Substitutions in a minibinder against ribosomal protein L29

Target, 50S ribosomal protein L29 from Cyanophyceae: MNTEKRIPDAETRAKSIARWREVNLMLEDLNMKLAQAQAIAEVDLQNSPLYVRRRERVRKQLEAFKEHKLAEKAGE

Starting design, a 92-residue minibinder: MSLEELAEAAEELAEESGGGSSSRRAIIIRIITEAIGQLEKIEQFMEQEMEENGEDEEIMEFFRKAYYKLKRMIRKYRRLLLRLLKEEAEEQ

Folding the sequences together gives this model.
């Protein structure tokens, strides 16, 4: 691979920078608009079978813990 | 589908948030897949520009900031897509 560099003239350089700035603005705009789709996706994932099974397991563990604490109070 | 059409579709999905779950997931998967494809085309453009201007330190500092921002976007949406596809396969 030839690694010899080429430094563009000032006009060519300015055009490249302007092109990159335009692309950056488009990317920022797309990212902001897609944030809504991402939020909807995150809610959908919270209702997934994998997540629901984990939430149910944690809920049952918390209920068992609370019943254990109540039994300790009542039985002293 | 253009970047603007993808952004408009995402806004329409947010307005329909009370709808059915499985068809909404399929629409979201399609939107994210197409967005990743467009981001990857932009990535190839940026990589070519950086290769051609590698000795110009002033341009390279500017290009690197934009390039890493794009790489973070692609990684974010790929992770999201994989999670959605995994859940889609689980529901079958």
């Amino acid at each position: 691979m030839n690694t010899e560099k080429r430094i563009p003239d000032a006009e060519t350089r300015a055009k490249s920078i302007a092109r990159w700035r335009e692309v950056n603005l488009m990317l920022e705009d797309l990212n902001m608009k897609l944030a809504q789709a991402q939020a909807i996706a995150e809610v959908d994932l919270q209702n997934s079978p994998l997540y629901v099974r984990r939430r149910e397991r944690v809920r049952k563990q918390l209920e068992a813990f609370k019943e254990h604490k109540l039994a300790e109070k009542a039985g002293e | 589908m253009s970047l603007e059409e993808l952004a408009e579709a995402a806004e329409e999905l947010a307005e329909e948030s009370g709808g059915g779950s499985s068809s909404r997931r399929a629409i979201i998967i399609r939107i994210i897949t197409e967005a990743i494809g467009q981001l990857e085309k932009i990535e190839q453009f940026m990589e070519q520009e950086m290769e051609e201007n590698g000795e110009d330190e002033e341009i390279m500092e500017f290009f690197r900031k934009a390039y890493y921002k794009l790489k973070r976007m692609i990684r974010k949406y790929r992770r999201l897509l994989l999670r959605l596809l995994k859940e889609e396969a689980e529901e079958q």

The site ran along one face of a long target helix. At one end, Ile17 and Trp20 lay among Arg13, Arg19 and Arg21. The middle offered Leu27, Leu30 and Leu34, bordered by polar residues such as Asn31, and the far end held Ile40, Ala41, Asp44 and Leu45. All three helices of the starting binder touched the target.

The structures were computed, and every effect came from comparing predicted interfaces, with nothing measured. Each trial was built on and compared with the parent sequence, meaning the best design up to that point.

Trial 1. F62L/F63S was predicted to strengthen binding. Both positions lay in the binder's third helix, facing the target's Trp20. Leu62 kept the contacts that Phe62 had made with the target's Ile17, Trp20 and Arg21, and its backbone gained a hydrogen bond to Asn24. Ser63 still touched Trp20. The binder's first helix picked up contacts with the target's Ala37 and Ile40, although binder Tyr77 lost its hydrogen bond to Asn31. Two neighbouring phenylalanines may have crowded the large tryptophan ring, but the substitutions were not tested separately. This design became the parent sequence.

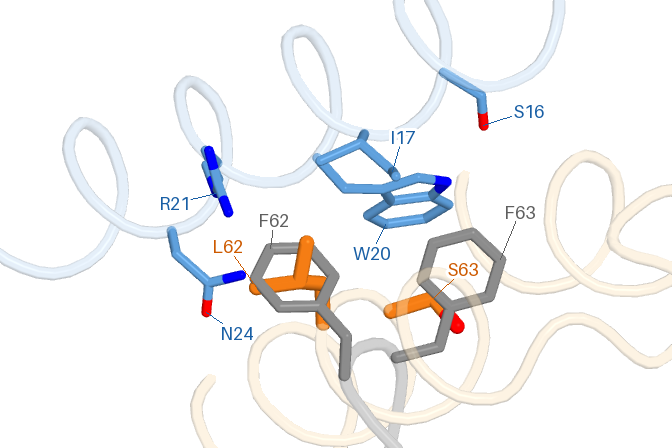
F62L/F63S near Ile17, Trp20, Arg21 and Asn24, with old side chains in gray, new ones in orange and target residues in blue. The close-ups each come from a single predicted structure, whose polar contacts are dashed; the text follows the consensus of the predictions, so the two can differ.

Trial 2. With A14L/S63L/Y77N, predicted binding was weaker. In the first helix, Leu14 met the target's Lys33, whereas Ala14 had met Ile40. Leu63 stayed against Trp20. Tyr77 had rested on the target's Leu34 and hydrogen-bonded to its backbone; the shorter Asn77 made only a hydrogen bond to Gln38. Binder Ala10, Leu13 and Met46 also lost contacts. Reduced cover of the target's nonpolar surface was a plausible cause, and the parent sequence was kept.

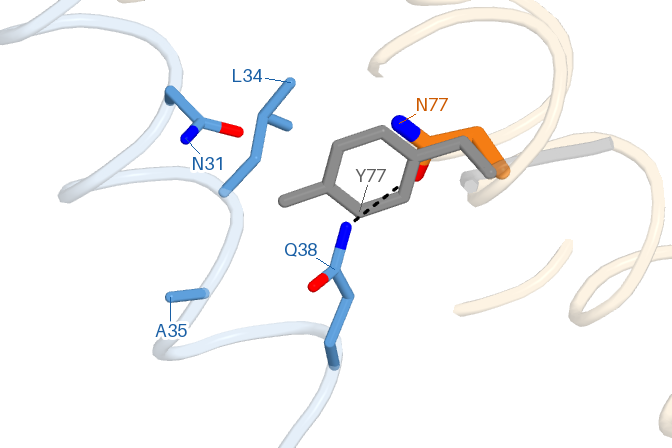
Y77N beside the target's Asn31, Leu34, Ala35 and Gln38.

Trial 3. F45I/E49Q was predicted to be harmless, with no clear gain. Position 45, in the second helix, had no consistent contact with the target as either residue. Gln49 lay against the target's Trp20 as Glu49 had, so that contact did not appear to need a charge. Binder Met46 lost touch with the target's Leu27. The pair was not carried forward.

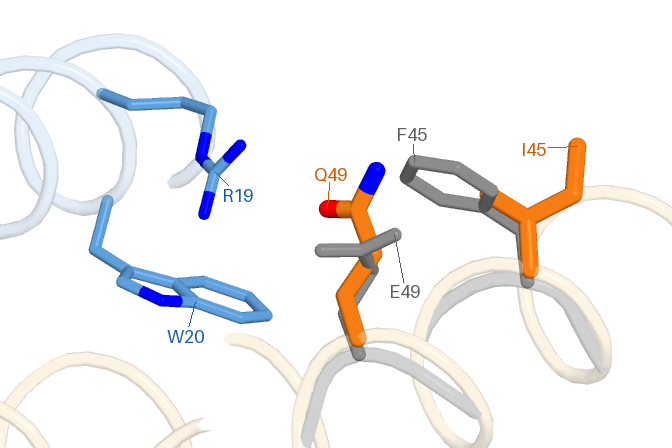
F45I/E49Q with the target's Arg19 and Trp20.

Trial 4. F45I/K76T left predicted binding about the same. Position 45 again stayed clear of the target, and binder Met46 again lost Leu27. In the third helix, Lys76 had hydrogen-bonded to the target's Asn31 and lain along Gln38, while the short Thr76 only grazed Gln38. The lysine's hydrogen bond thus seemed dispensable in this background. The parent sequence stood.

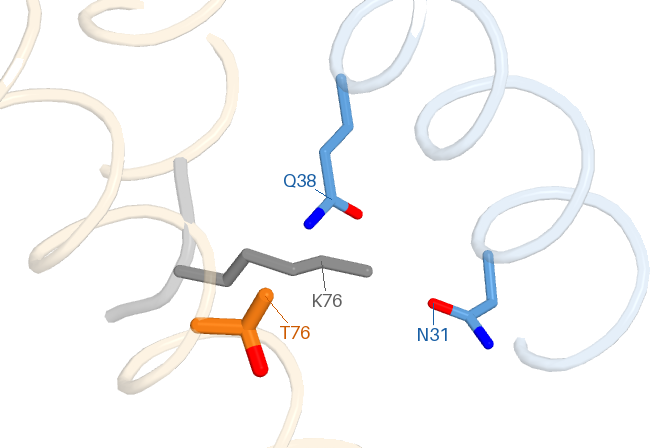
K76T next to the target's Asn31 and Gln38.

Trial 5. A35V/E52L was predicted to be neutral. In the second helix, the branched Val35 made a fuller hydrophobic contact with the target's Leu34, which Ala35 had only brushed. Neither Glu52 nor Leu52 engaged the target reliably. The added contact brought no net benefit in this pairing, and neither substitution was retained.

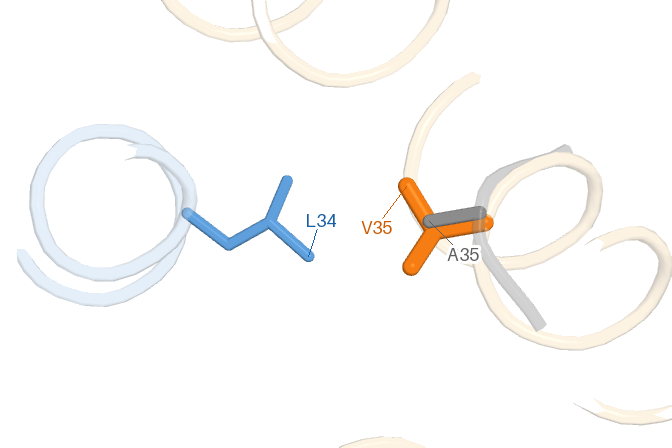
A35V opposite the target's Leu34.

Trial 6. For I28L/E91L, predicted binding was essentially unchanged. Leu28, in the second helix, kept the contacts of Ile28 with the target's Ile40 and Ala41 but no longer touched Asp44. This nonpolar patch apparently accepted either isomer. Near the binder's C-terminus, Leu91 gave up a marginal contact with the target's Pro49. The parent sequence remained in place.

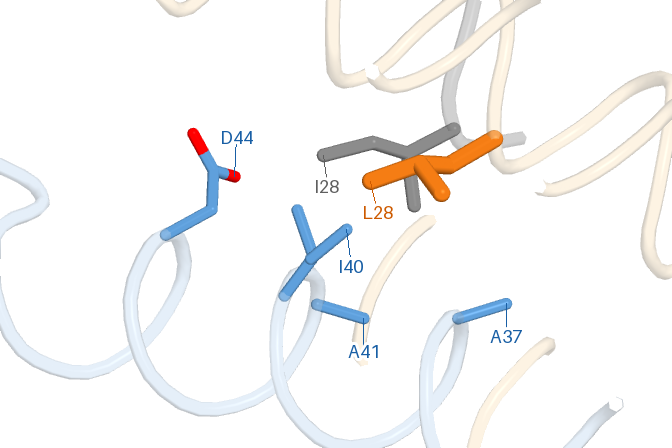
I28L among the target's Ala37, Ile40, Ala41 and Asp44.

Trial 7. Y77Q/E87R was predicted to be harmless, though no improvement. Gln77 left the target's Leu34 for Gln38, and neighbouring binder Lys76 lost its hydrogen bond to Asn31. Late in the third helix, Glu87 had touched the target's Leu45, Ser48 and Leu50, with a hydrogen bond to Ser48. Arg87 still touched Leu45 and Ser48 but bonded to the Leu45 backbone instead. This edge seemed to tolerate either charge, unless opposing effects cancelled. The pair was not adopted.

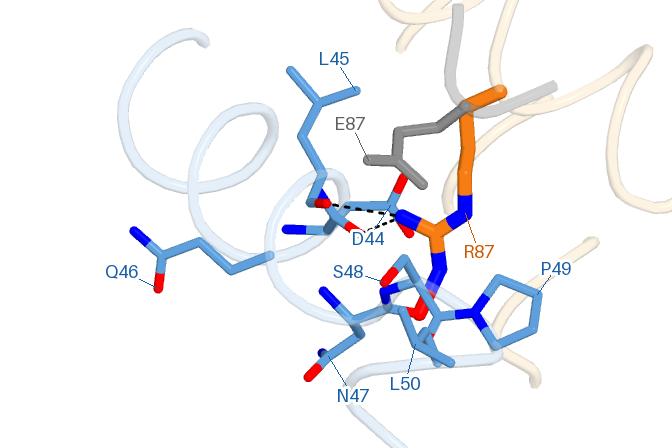
E87R alongside the target's stretch from Asp44 to Leu50.

Trial 8. A14F/L62Q was predicted to weaken binding. The bulky Phe14 did not keep the contact of Ala14 with the target's Ile40. Gln62 lost everything Leu62 had provided, both the packing against the target's Ile17, Trp20 and Arg21 and the backbone hydrogen bond to Asn24. Binder Glu58 also lost a salt bridge to Arg21, and new contacts from the second helix did not compensate. A polar amide probably suited this largely nonpolar pocket poorly, though Phe14 may have shared the blame. Both substitutions were dropped.

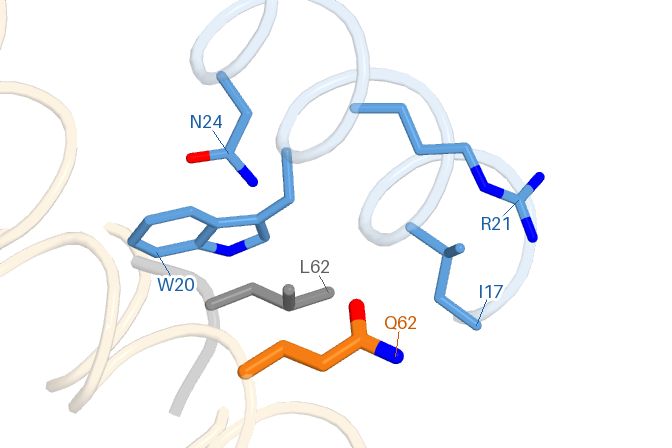
L62Q facing the target's Ile17, Trp20, Arg21 and Asn24.

Trial 9. E11D/K69T/L84F was predicted to be harmful. Asp11 lost the contact of Glu11 with the target's Gln36. In the third helix, Lys69 had lain against the target's Leu27 and formed a salt bridge with Glu28, and Thr69 did neither. Phe84 kept Ala41 but lost Leu45. Lysine's long aliphatic stem and charged tip fitted adjacent nonpolar and acidic residues well, so its removal may have mattered, but all three positions lost contacts. The parent sequence was retained.

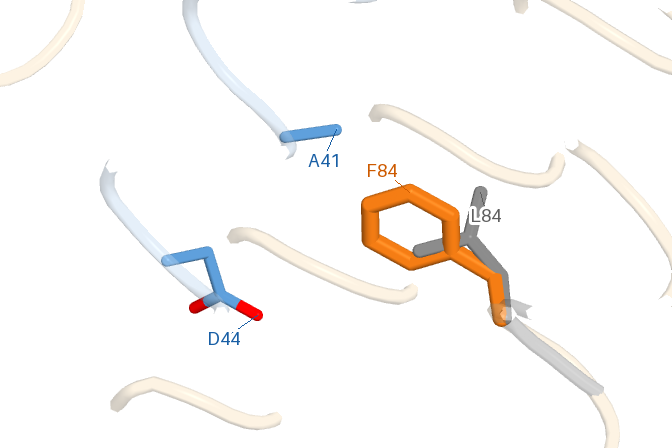
L84F near the target's Ala41 and Asp44, with the old binder laid onto the new pose.

Trial 10. Predicted binding was weaker with I31M/K76S/L84M. Met31 lost the faint contact of Ile31 with the target's Ala37, Ser76 could not keep the hydrogen bond to Asn31, and Met84 held Ala41 without Leu45. The binder moved on the target, losing first-helix contacts while its Leu39 met Leu30 and its Phe45 met Arg19 and Trp20. Since a short residue at 76 had been tolerated in trial 4, the methionines were plausible contributors. None of these was kept.

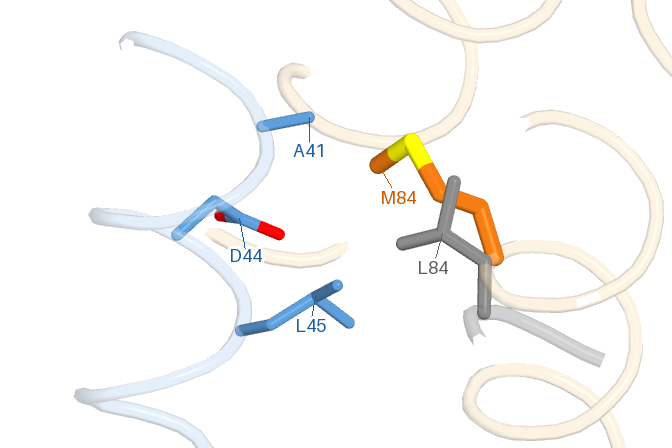
L84M with the target's Ala41, Asp44 and Leu45.

Trial 11. L39H/M50V was predicted to weaken binding greatly. In the parent sequence's second helix, Leu39 had lightly touched the target's Leu30 and Met50 had rested against Trp20. The variant could not be placed on the target with confidence, so its contacts were unknown. A polar histidine near Leu30, or a valine too short to cover Trp20, might have been responsible. The variant was discarded.

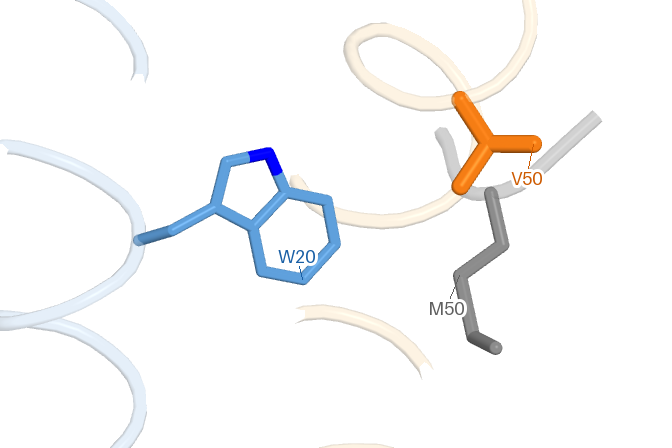
M50V by the target's Trp20.

Trial 12. With A35V/E49Q, predicted binding was stronger. Val35 again sat more fully against the target's Leu34 than Ala35 had, and Gln49 kept the Trp20 contact. Binder Asn53 gained a hydrogen bond to Trp20, and binder Ala10 and Ile32 reached Gln36 and Ala37, respectively. Binder Met46 and Tyr77 lost hydrophobic contacts. Each substitution had appeared in a neutral pair, in trials 5 and 3, so either they worked together or their earlier partners had masked a benefit. Both entered the parent sequence.

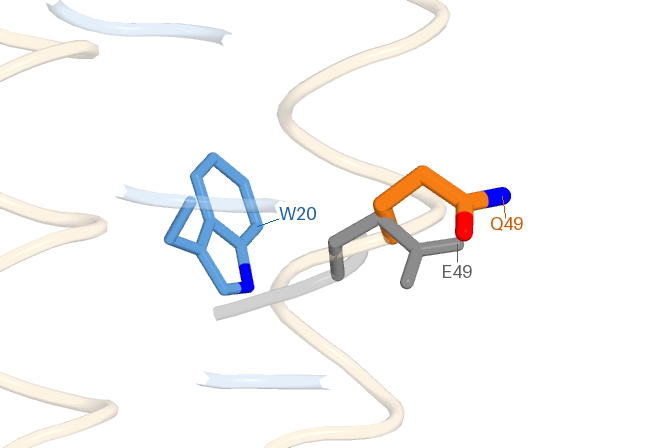
E49Q beside the target's Trp20.

Trial 13. I59L/K76T/R83Y was predicted to be very harmful. All three positions lay in the third helix. Ile59 had contacted the target's Ser16 and Ile17, Lys76 had hydrogen-bonded to Asn31 and Gln38, and Arg83 had lain against Leu45. No reliable placement emerged for the variant. Losing the lysine's hydrogen bonds may have counted for more here than in trial 4, but the contacts could not settle the cause. The parent sequence was unchanged.

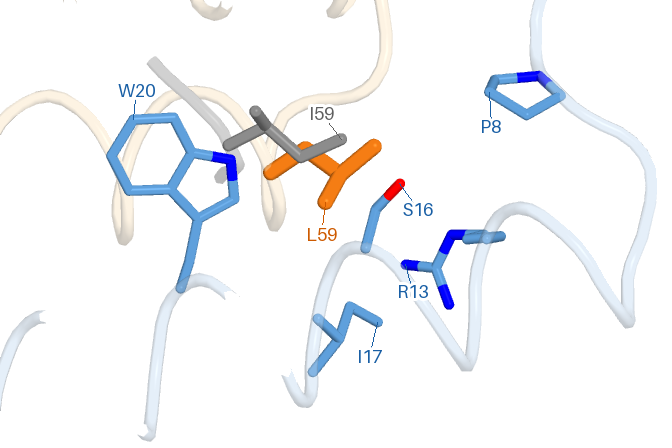
I59L near the target's Pro8, Arg13, Ser16, Ile17 and Trp20.

Trial 14. I59L/Y77I/R83Y was predicted to be helpful. Leu59 preserved the contacts with the target's Ser16 and Ile17. Ile77 traded the tyrosine's Gln38 contact and hydrogen bond to the Leu34 backbone for hydrophobic packing against Leu34. Tyr83 lay on the target's Ala41 and hydrogen-bonded to Asp44, in place of the arginine's Leu45 contact. The binder settled differently, losing first-helix contacts as its Arg24 and Ile31 gained others around the target's Gln36, Ala37 and Ile40. Because I59L and R83Y also featured in trial 13, the contrast arose from keeping Lys76, introducing Ile77, or both. All three substitutions joined the parent sequence.

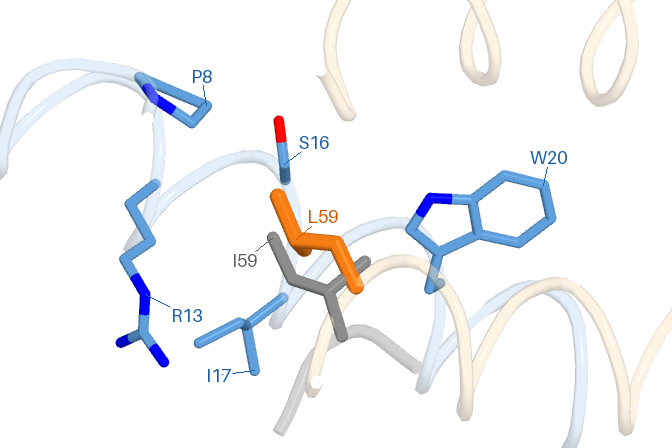
I59L shown with the target's Pro8, Arg13, Ser16, Ile17 and Trp20.

Trial 15. L59D/A66L made predicted binding weaker. Asp59 hydrogen-bonded to the target's Ser16 but abandoned Ile17. Ala66 had touched Trp20 and made a backbone hydrogen bond to Asn24; Leu66 spread across Trp20, Val23, Asn24 and Leu27 without that bond. Binder Asn53 switched from Trp20 to Ser16, and binder Glu55 lost a backbone hydrogen bond with the target's Arg6. A charge beside Ile17, or extra bulk at 66, may have outweighed the added packing. The pair was set aside.

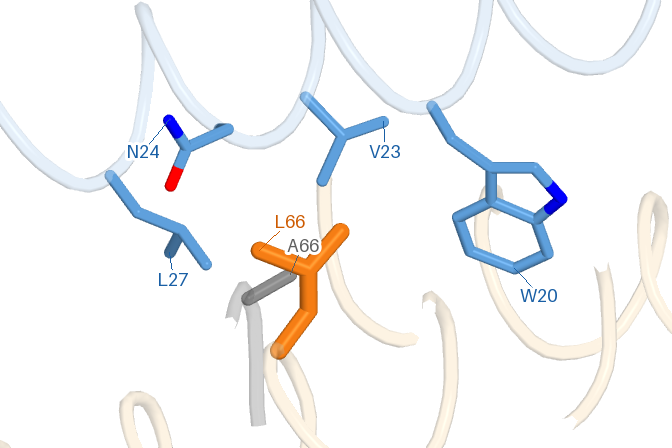
A66L among the target's Trp20, Val23, Asn24 and Leu27.

Trial 16. For I42W/M46L/S63I, predicted binding was much weaker. In the second helix, Trp42 lost the contacts of Ile42 with the target's Met26 and Leu27, and Leu46 kept Trp20 but not Val23. Ile63 still touched Trp20. The binder was repositioned, with its first helix meeting the target's Met26, Leu27 and Leu30 while its Arg24 and Ile28 left the Ile40 patch. Added bulk at 42 or 63 may have prevented the earlier fit. These substitutions were not kept.

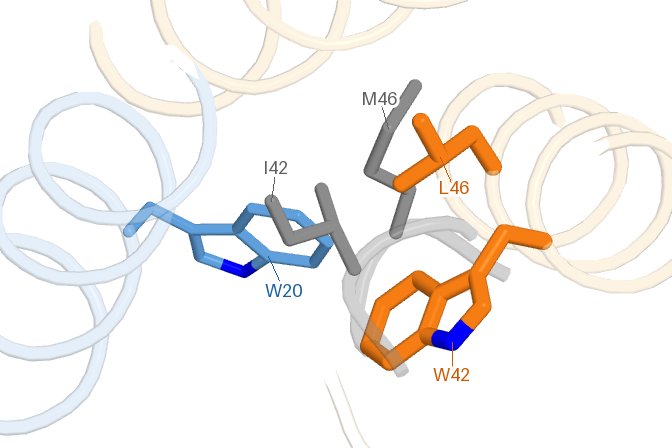
I42W/M46L with the target's Trp20, the old binder laid onto the new pose.

The best design overall came from trial 14 and carried A35V/E49Q/I59L/F62L/F63S/Y77I/R83Y. Its predicted binding was much stronger than that of the starting design, with a confidently modelled interface formed by the second and third helices and the loop between them.

Final sequence: MSLEELAEAAEELAEESGGGSSSRRAIIIRIITEVIGQLEKIEQFMEQQMEENGEDEELMELSRKAYYKLKRMIRKIRRLLLYLLKEEAEEQ

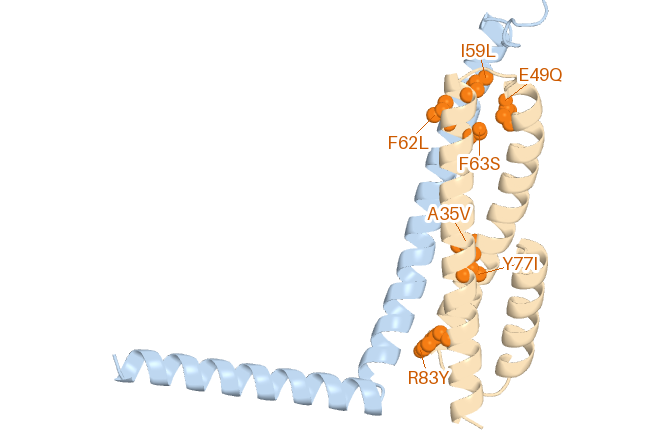
The final complex, with the target in pale blue, the binder in pale orange and the side chains that differ from the start as orange spheres.

The predictions favored a binder that enclosed the target's Ile17 and Trp20 with moderately sized nonpolar residues (Met46, Met50, Leu59 and Leu62), small ones at 63 and 66, and neutral amides at 49 and 53. Binder Val35, Leu39, Ile42, Met73 and Ile77 covered the target's hydrophobic middle from Met26 to Leu34, while Ile28 and Tyr83 met the patch around Ala41. Polar partners lined the edges: binder Asp56 and Glu58 for the target's Arg13, Lys69 for Glu28, Lys76 for Asn31, and Arg24 and Tyr83 for Asp44.

The predictions argued against polar residues at binder positions 39, 59 and 62, shorter ones at 50 and 69, more bulk at 14, 42, 63 and 66, and phenylalanine or methionine at 84. Every trial combined substitutions, so these preferences were inferences, and they could depend on the surrounding sequence.